# Fitting a nanobody to the helical face of a Prevotella zinc finger protein

The surface this nanobody covered was mostly helical, with leucine, isoleucine, valine, methionine and phenylalanine side chains bordered by polar and charged residues. It belongs to a CHC2 zinc finger domain-containing protein from Prevotella. All structures and binding effects described here were predicted by computation, and none was measured.

Target sequence, possibly a single domain of the protein: MNRETIQQLRQLPVEGVAERLGLRVTRHKSLCPFHDDHHASLTFNVRRNTYRCFACDAHGGTIDLVMRHFAQGLSRRLPLAG

Starting nanobody: QVQLQESGGGLVQAGGSLRLTCALSERTLSGYIVGWFRQPPGKEREFVASLSWADGSTHYTDSVKGRFTISRDNAENTLYLQMNSLKTEDTAVYYCAAFNILYLTPSGINYYWGQGTQVTVSS

A model of the two together, with the target as the first chain:
């Protein structure tokens, strides 16, 4: 029923999704938004289309990245929509 | 674009239960992440729980794990929050929120919010 949509979401490039969530990706790394990070601890694996933070152990694919971003209070940086 | 309407809030004694309902006006929710946020009196809005409509995966803030359950009715395009073992600190305006992963833009995320429903837990 939703299998085509799940495949579409999983195939979105994870670095592209991260950038649209507001992360600055440089050389397959960014600051991790899921803890108070000062050292580009969030890494991306383009071949596997995954991410992992080696400081706080947040990890997964594109769906997991968006779910974790939604959950971690990063939404408070967005304005209230009507 | 989705419209959201919360219902089911009210006054309840500590230890009690409430079930919140969020009606979503979109025909197809398959790319959406949906969830509940709350704003306690005098505090910032905070995350409570979320659900990915595509695969049914869920996430909860630590303070509600084991007490709150997010669920959906796919046929009715409805999101629920079952709140058990309520505590006075659960008092807040509860908001339903939705976001479609397939419509990420270079300028960021467009979240859709409901108007909120008040939950008051008395001691």

Numbering is sequential along each chain and follows no antibody scheme. In the starting model, the binder's Ile33, Phe37, Phe47, Ser50, Phe99 and Tyr111 surrounded target Phe70. Of the three binding loops, CDR1 also reached target Thr5, CDR2 met Ile6 and Met67, and CDR3 spread across Leu9, Arg20, Leu21 and Val66. Each mutant was built on the best design so far, called the baseline, and compared with it.

## CDR2 and target Met67

The first mutant, S52G in CDR2, had weaker predicted binding. Ser52 had rested against target Met67, and with glycine there the complex could not be modelled reliably. Glycine removes the side chain and frees the backbone, so it may have cost both a contact and some of the loop's shape.

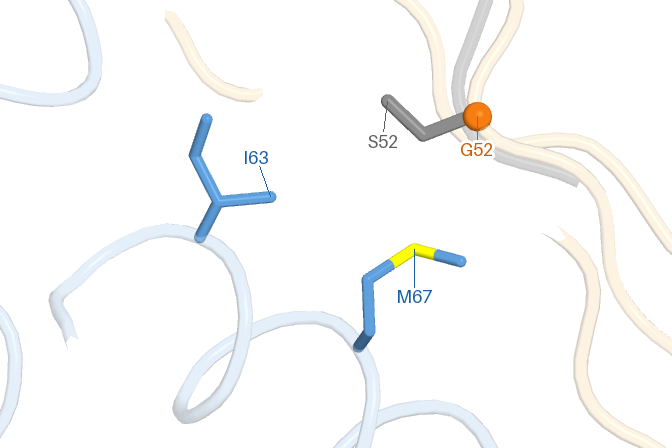
S52G near target Ile63 and Met67, with the old side chain in gray, the new one in orange and target residues in blue. Dashes in these pictures mark polar contacts in a single prediction; only those that persist from model to model count as bonds in the text.

Further along CDR2, S57R left predicted binding essentially unchanged and was not kept. Where serine had only grazed target Met67, arginine lay against it and formed a salt bridge with Asp64. It also brought its positive charge near target Arg10, and that repulsion may have cancelled the gains.

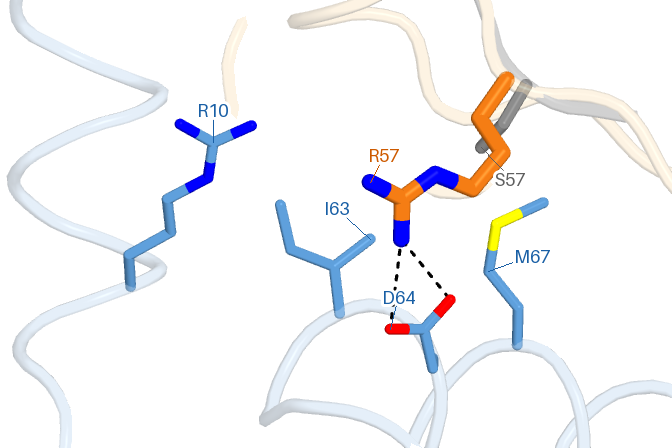
S57R with target Arg10, Ile63, Asp64 and Met67.

## Across the hydrophobic face

I109L, in CDR3, ranked about level with the baseline, so isoleucine stayed. Ile109 had sat firmly against target Leu21, whereas leucine only brushed Leu21, His69 and Arg77. This position apparently tolerated a looser fit from a similarly hydrophobic side chain.

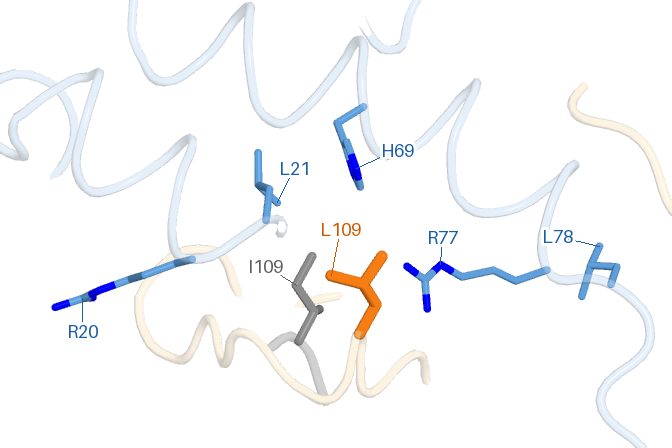
I109L with target Arg20, Leu21, His69, Arg77 and Leu78.

Combining S52L in CDR2 with F99V in CDR3 greatly improved predicted binding, and this mutant became the baseline. Leu52 traded serine's contact with target Met67 for Ile6 and Ile63, natural partners for a hydrophobic side chain. Val99 kept hold of target Phe70 but no longer reached Val66.

The surrounding interface shifted too. Binder Ala54 gained a backbone-to-backbone hydrogen bond with target Asn2 and settled against Thr5, while binder Asp55 met target Met1. Binder Ser30 lost its hydrogen bond to Thr5, and binder Phe47 left Phe70. A larger residue at 52 and a smaller one at 99 may have seated CDR2 closer to the target's N-terminus, but neither change was tested alone.

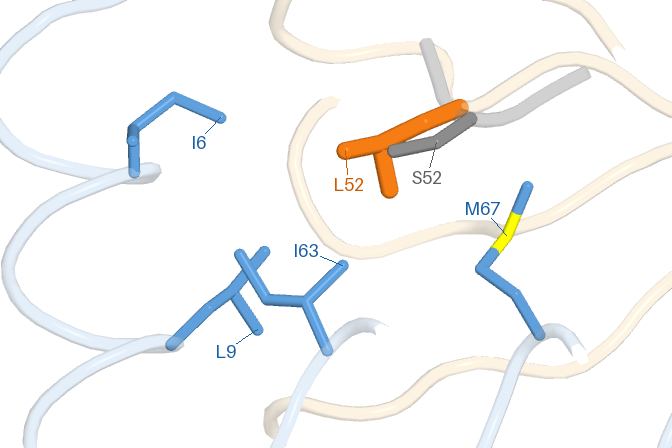
S52L with target Ile6, Leu9, Ile63 and Met67.

## The rim at target Thr5, Arg20 and Arg77

P106K in CDR3 was predicted to diminish binding. Proline had skimmed target Arg20, and lysine found no lasting partner. Over in CDR2, the Ala54 hydrogen bond disappeared, as did the contacts of Asp55 with target Met1 and His59 with target Met67. Proline's rigidity may have helped position the binder, and a positive charge is an unpromising neighbor for arginine.

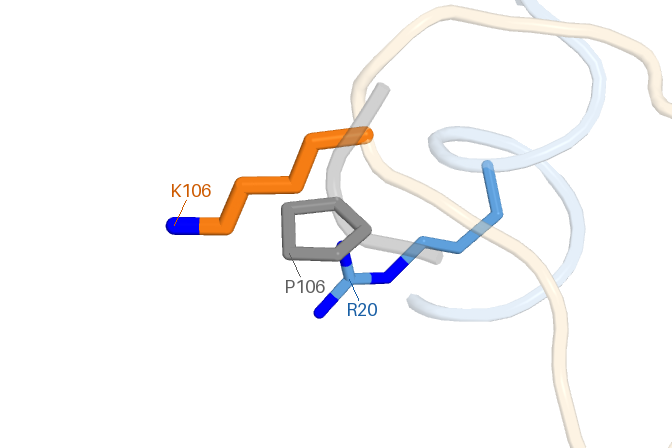
P106K with target Arg20.

The CDR1 change S30G ranked lower. Serine had still leaned on target Thr5 even without its hydrogen bond, but glycine hardly reached it, and binder His59 lost target Met67. Even this small side chain seemed to offer useful support.

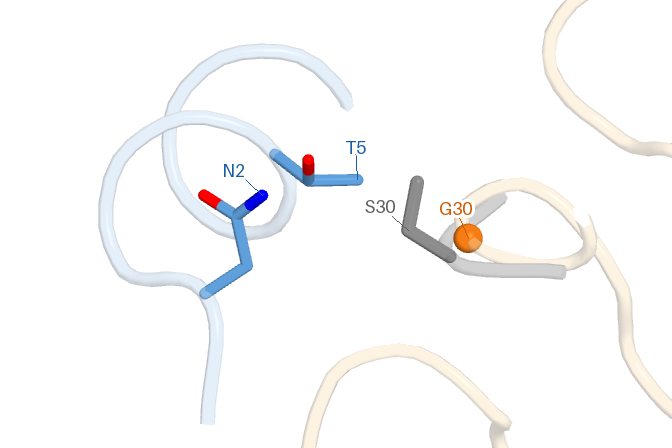
S30G with target Asn2 and Thr5.

Predicted binding was also reduced by N110F in CDR3. Asparagine had made only glancing contact with target Arg77, while phenylalanine lay against it. Aromatic rings often pair well with arginine, so the contacts did not explain the loss.

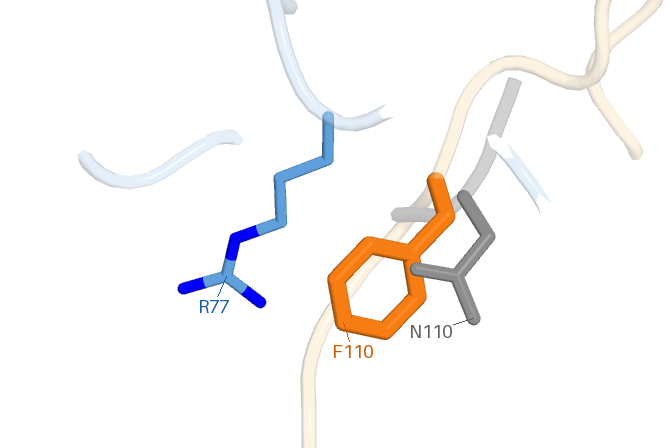
N110F with target Arg77.

Together, S30G and N110F underperformed in silico. Gly30 gave up the close fit to target Thr5 for faint contact with Thr5 and Leu9, and Phe110 now only grazed target Leu80 and Ala81. Neither change rescued the other.

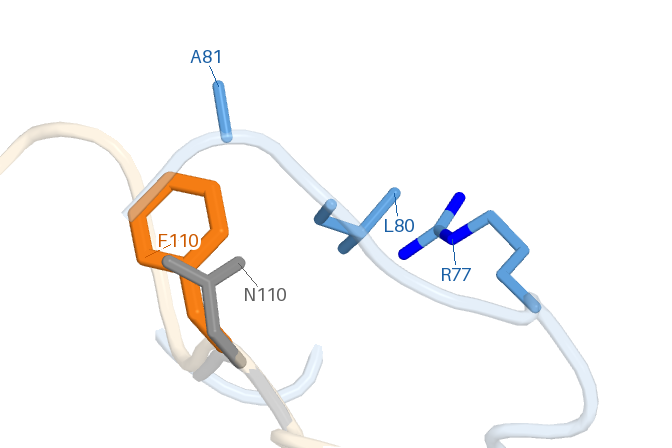
N110F in the S30G/N110F mutant, with target Arg77, Leu80 and Ala81.

Pairing T28D in CDR1 with N110F gave weaker predicted binding. Position 28 had no stable partner as either threonine or aspartate. Phe110 brushed target Leu80 instead of Arg77, and binder Trp113, in the framework, lost target Pro79. Since N110F was unfavorable alone, the aspartate's effect remained unclear.

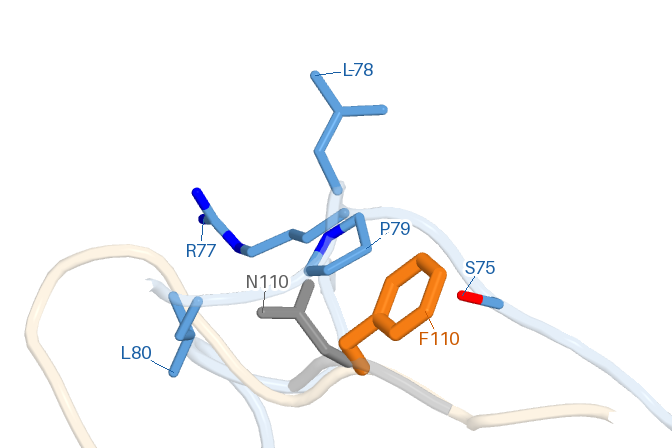
N110F in the T28D/N110F mutant, with target Ser75 and Arg77 through Leu80.

A mutant carrying both P106K and N110F ranked below the baseline. Lysine stayed in light contact with target Arg20, as proline had, while Phe110 had no consistent partner and binder Trp113 again parted from target Pro79. The two larger side chains added no close contact.

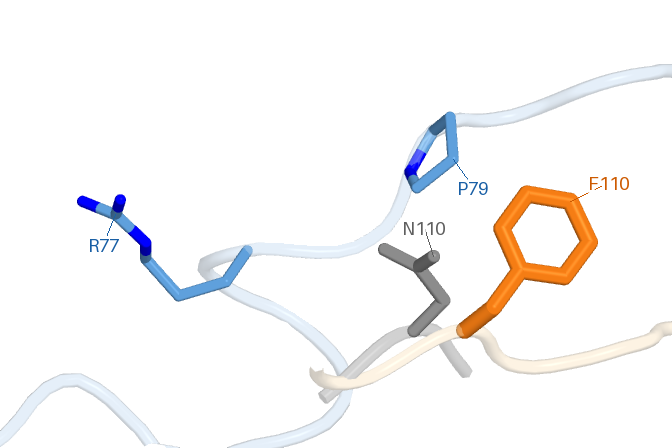
N110F in the P106K/N110F mutant, with target Arg77 and Pro79.

## Around target Phe70, Leu9 and Val17

S30G with A98N, at the base of CDR3, reduced predicted binding. Asn98 remained at the fringe of target Phe70, just as alanine had, and Gly30 only skimmed Thr5 and Leu9. Losing the serine could have been enough to account for the result, leaving little to conclude about A98N.

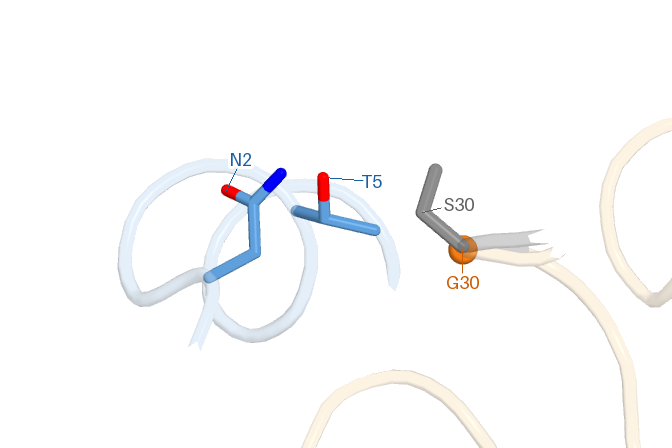
S30G in the S30G/A98N mutant, with target Asn2 and Thr5.

With S30R in CDR1 and I101K in CDR3, predicted binding was far weaker. Ser30 had touched target Thr5 and Ile101 had nestled against Leu9 and Val66, but the mutant yielded no trustworthy bound arrangement. Placing lysine's charge against hydrophobic residues was a plausible cause, although the bulky arginine could also have contributed.

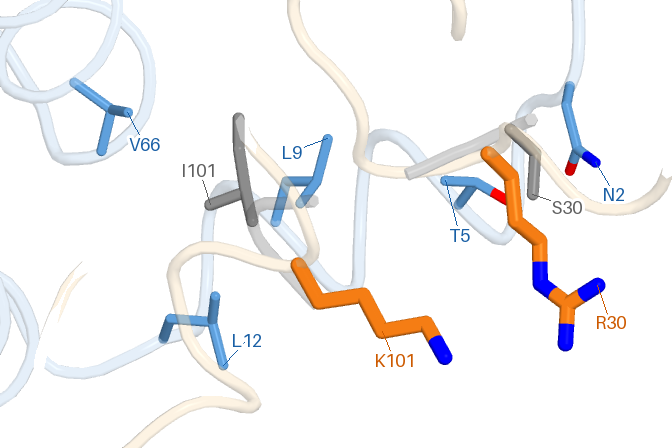
I101K and S30R laid onto the earlier design's pose, with target Asn2, Thr5, Leu9, Leu12 and Val66.

The single CDR3 change L104N underperformed in silico. Leucine had covered target Val17 and Arg20, while asparagine retained only Arg20. In the binder's framework, Phe37 gained target Gly73 and Trp113 lost Pro79. A polar amide was probably a poor substitute for leucine beside the hydrophobic valine.

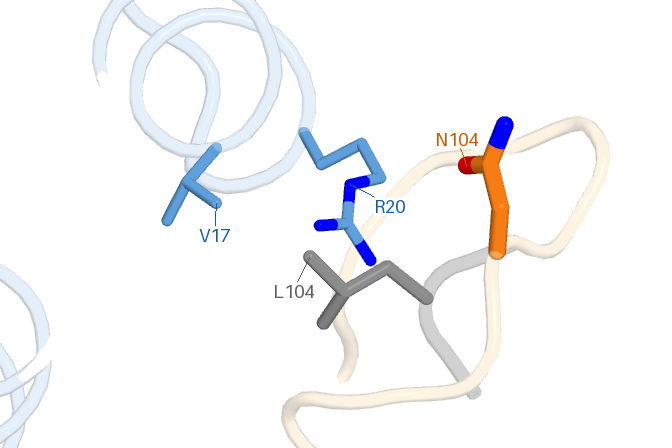
L104N with target Val17 and Arg20.

G31A in CDR1 together with I101L ranked far lower. Ala31 added a faint touch of target Leu9 to glycine's faint touch of Thr5, and Leu101 kept isoleucine's partners, Leu9 and Val66. In CDR2, however, Ala54 came away from target Thr5 and His59 from Met67. The added methyl group or the altered branching may have nudged the binder out of place, but the local contacts did not explain so large a drop.

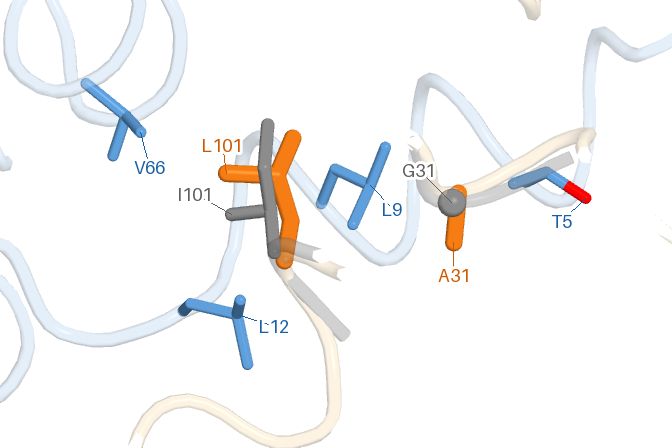
I101L and G31A with target Thr5, Leu9, Leu12 and Val66.

## CDR3 and the target's C-terminal loop

The combination of A98W and N110D was predicted to diminish binding. For all its size, tryptophan engaged target Phe70 no more closely than alanine had. Aspartate lost asparagine's slight contact with target Arg77, despite carrying a complementary charge. Either change could have been responsible.

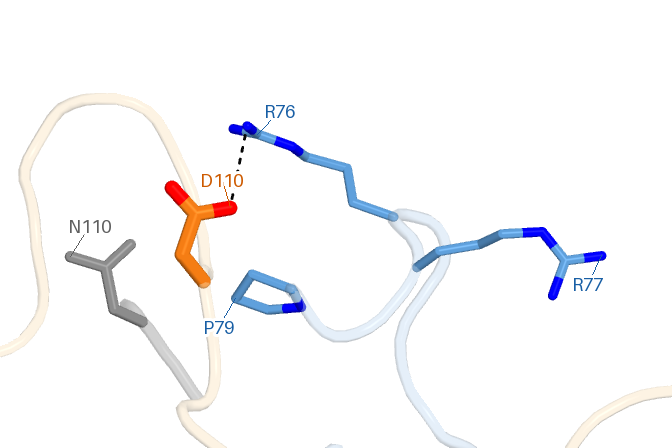
N110D with target Arg76, Arg77 and Pro79.

G108V gave stronger predicted binding and joined S52L and F99V in the baseline. Glycine had brushed target Arg20, whereas valine brushed Arg76. Such light contacts did not explain the gain, though valine restricts the backbone and may have steadied CDR3.

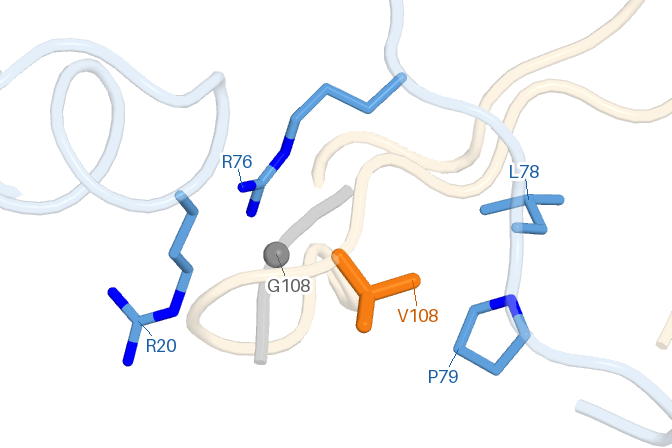
G108V with target Arg20, Arg76, Leu78 and Pro79.

On this baseline, P106K plus N110F sharply reduced predicted binding. Lys106 stayed at the edge of target Arg20, like the proline before it. Phe110 lay against target Arg77, where Asn110 now had no regular partner, and the backbone of binder Thr105 gained a hydrogen bond to Arg20. The added contacts did not account for the decline, which may have reflected a cost in loop shape.

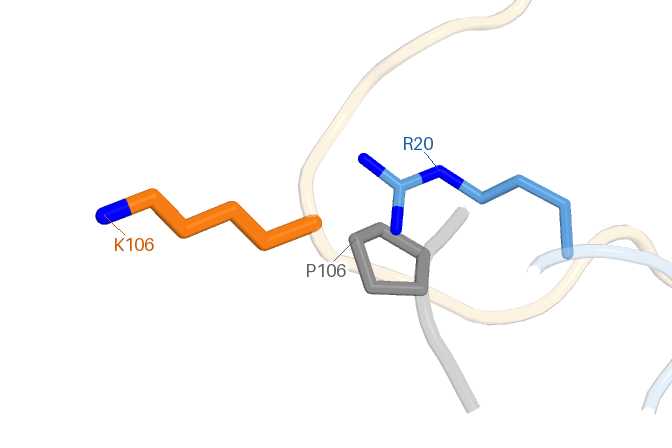
P106K with target Arg20, the old binder laid onto the new pose.

## The whole interface

The best design carried S52L, F99V and G108V. It far outperformed the starting nanobody in silico, and its interface was modelled with confidence.

Final nanobody: QVQLQESGGGLVQAGGSLRLTCALSERTLSGYIVGWFRQPPGKEREFVASLLWADGSTHYTDSVKGRFTISRDNAENTLYLQMNSLKTEDTAVYYCAAVNILYLTPSVINYYWGQGTQVTVSS

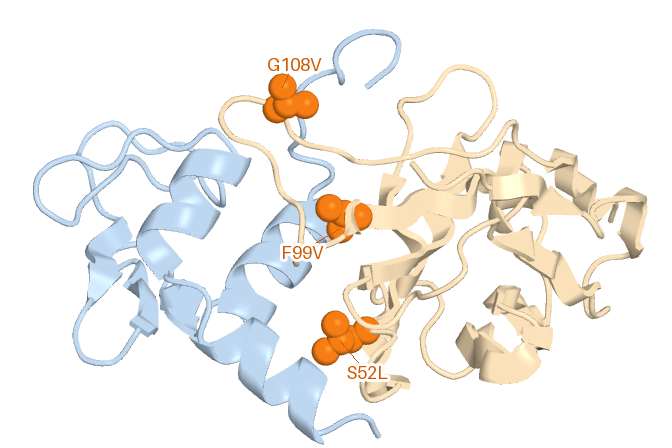
The final complex, with the target in pale blue, the binder in pale orange and side chains that differ from the start as orange spheres.

The predictions favored a binder that covered this target's helices with well-fitted hydrophobic side chains. Target Phe70 was enclosed by binder Ile33, Phe37, Ser50, Ala97, Val99 and Tyr111. Binder Leu52, favored in combination with Val99, met target Ile63, while Ile101 spanned target Leu9 and Val66. Binder Leu104 and Ile109 covered target Leu21, with leucine preferred to asparagine at 104 and either isoleucine or leucine accepted at 109.

Hydrogen bonds bordered this core, running from the backbones of binder Ala54 and Leu104 to target Asn2 and Arg20, and from binder Tyr111 to target His69 and the Phe70 backbone. At the binder's rim, the models favored serine at 30, proline at 106, valine at 108 and asparagine at 110.

The predictions argued against glycine at 30 or 52, lysine at 106 and phenylalanine at 110. They also suggested caution with Ile101 and with larger residues at 30 and 31, although those changes were only tested in pairs. Extra bulk or charge at the rim was no reliable route to stronger predicted binding, even when it made a new contact.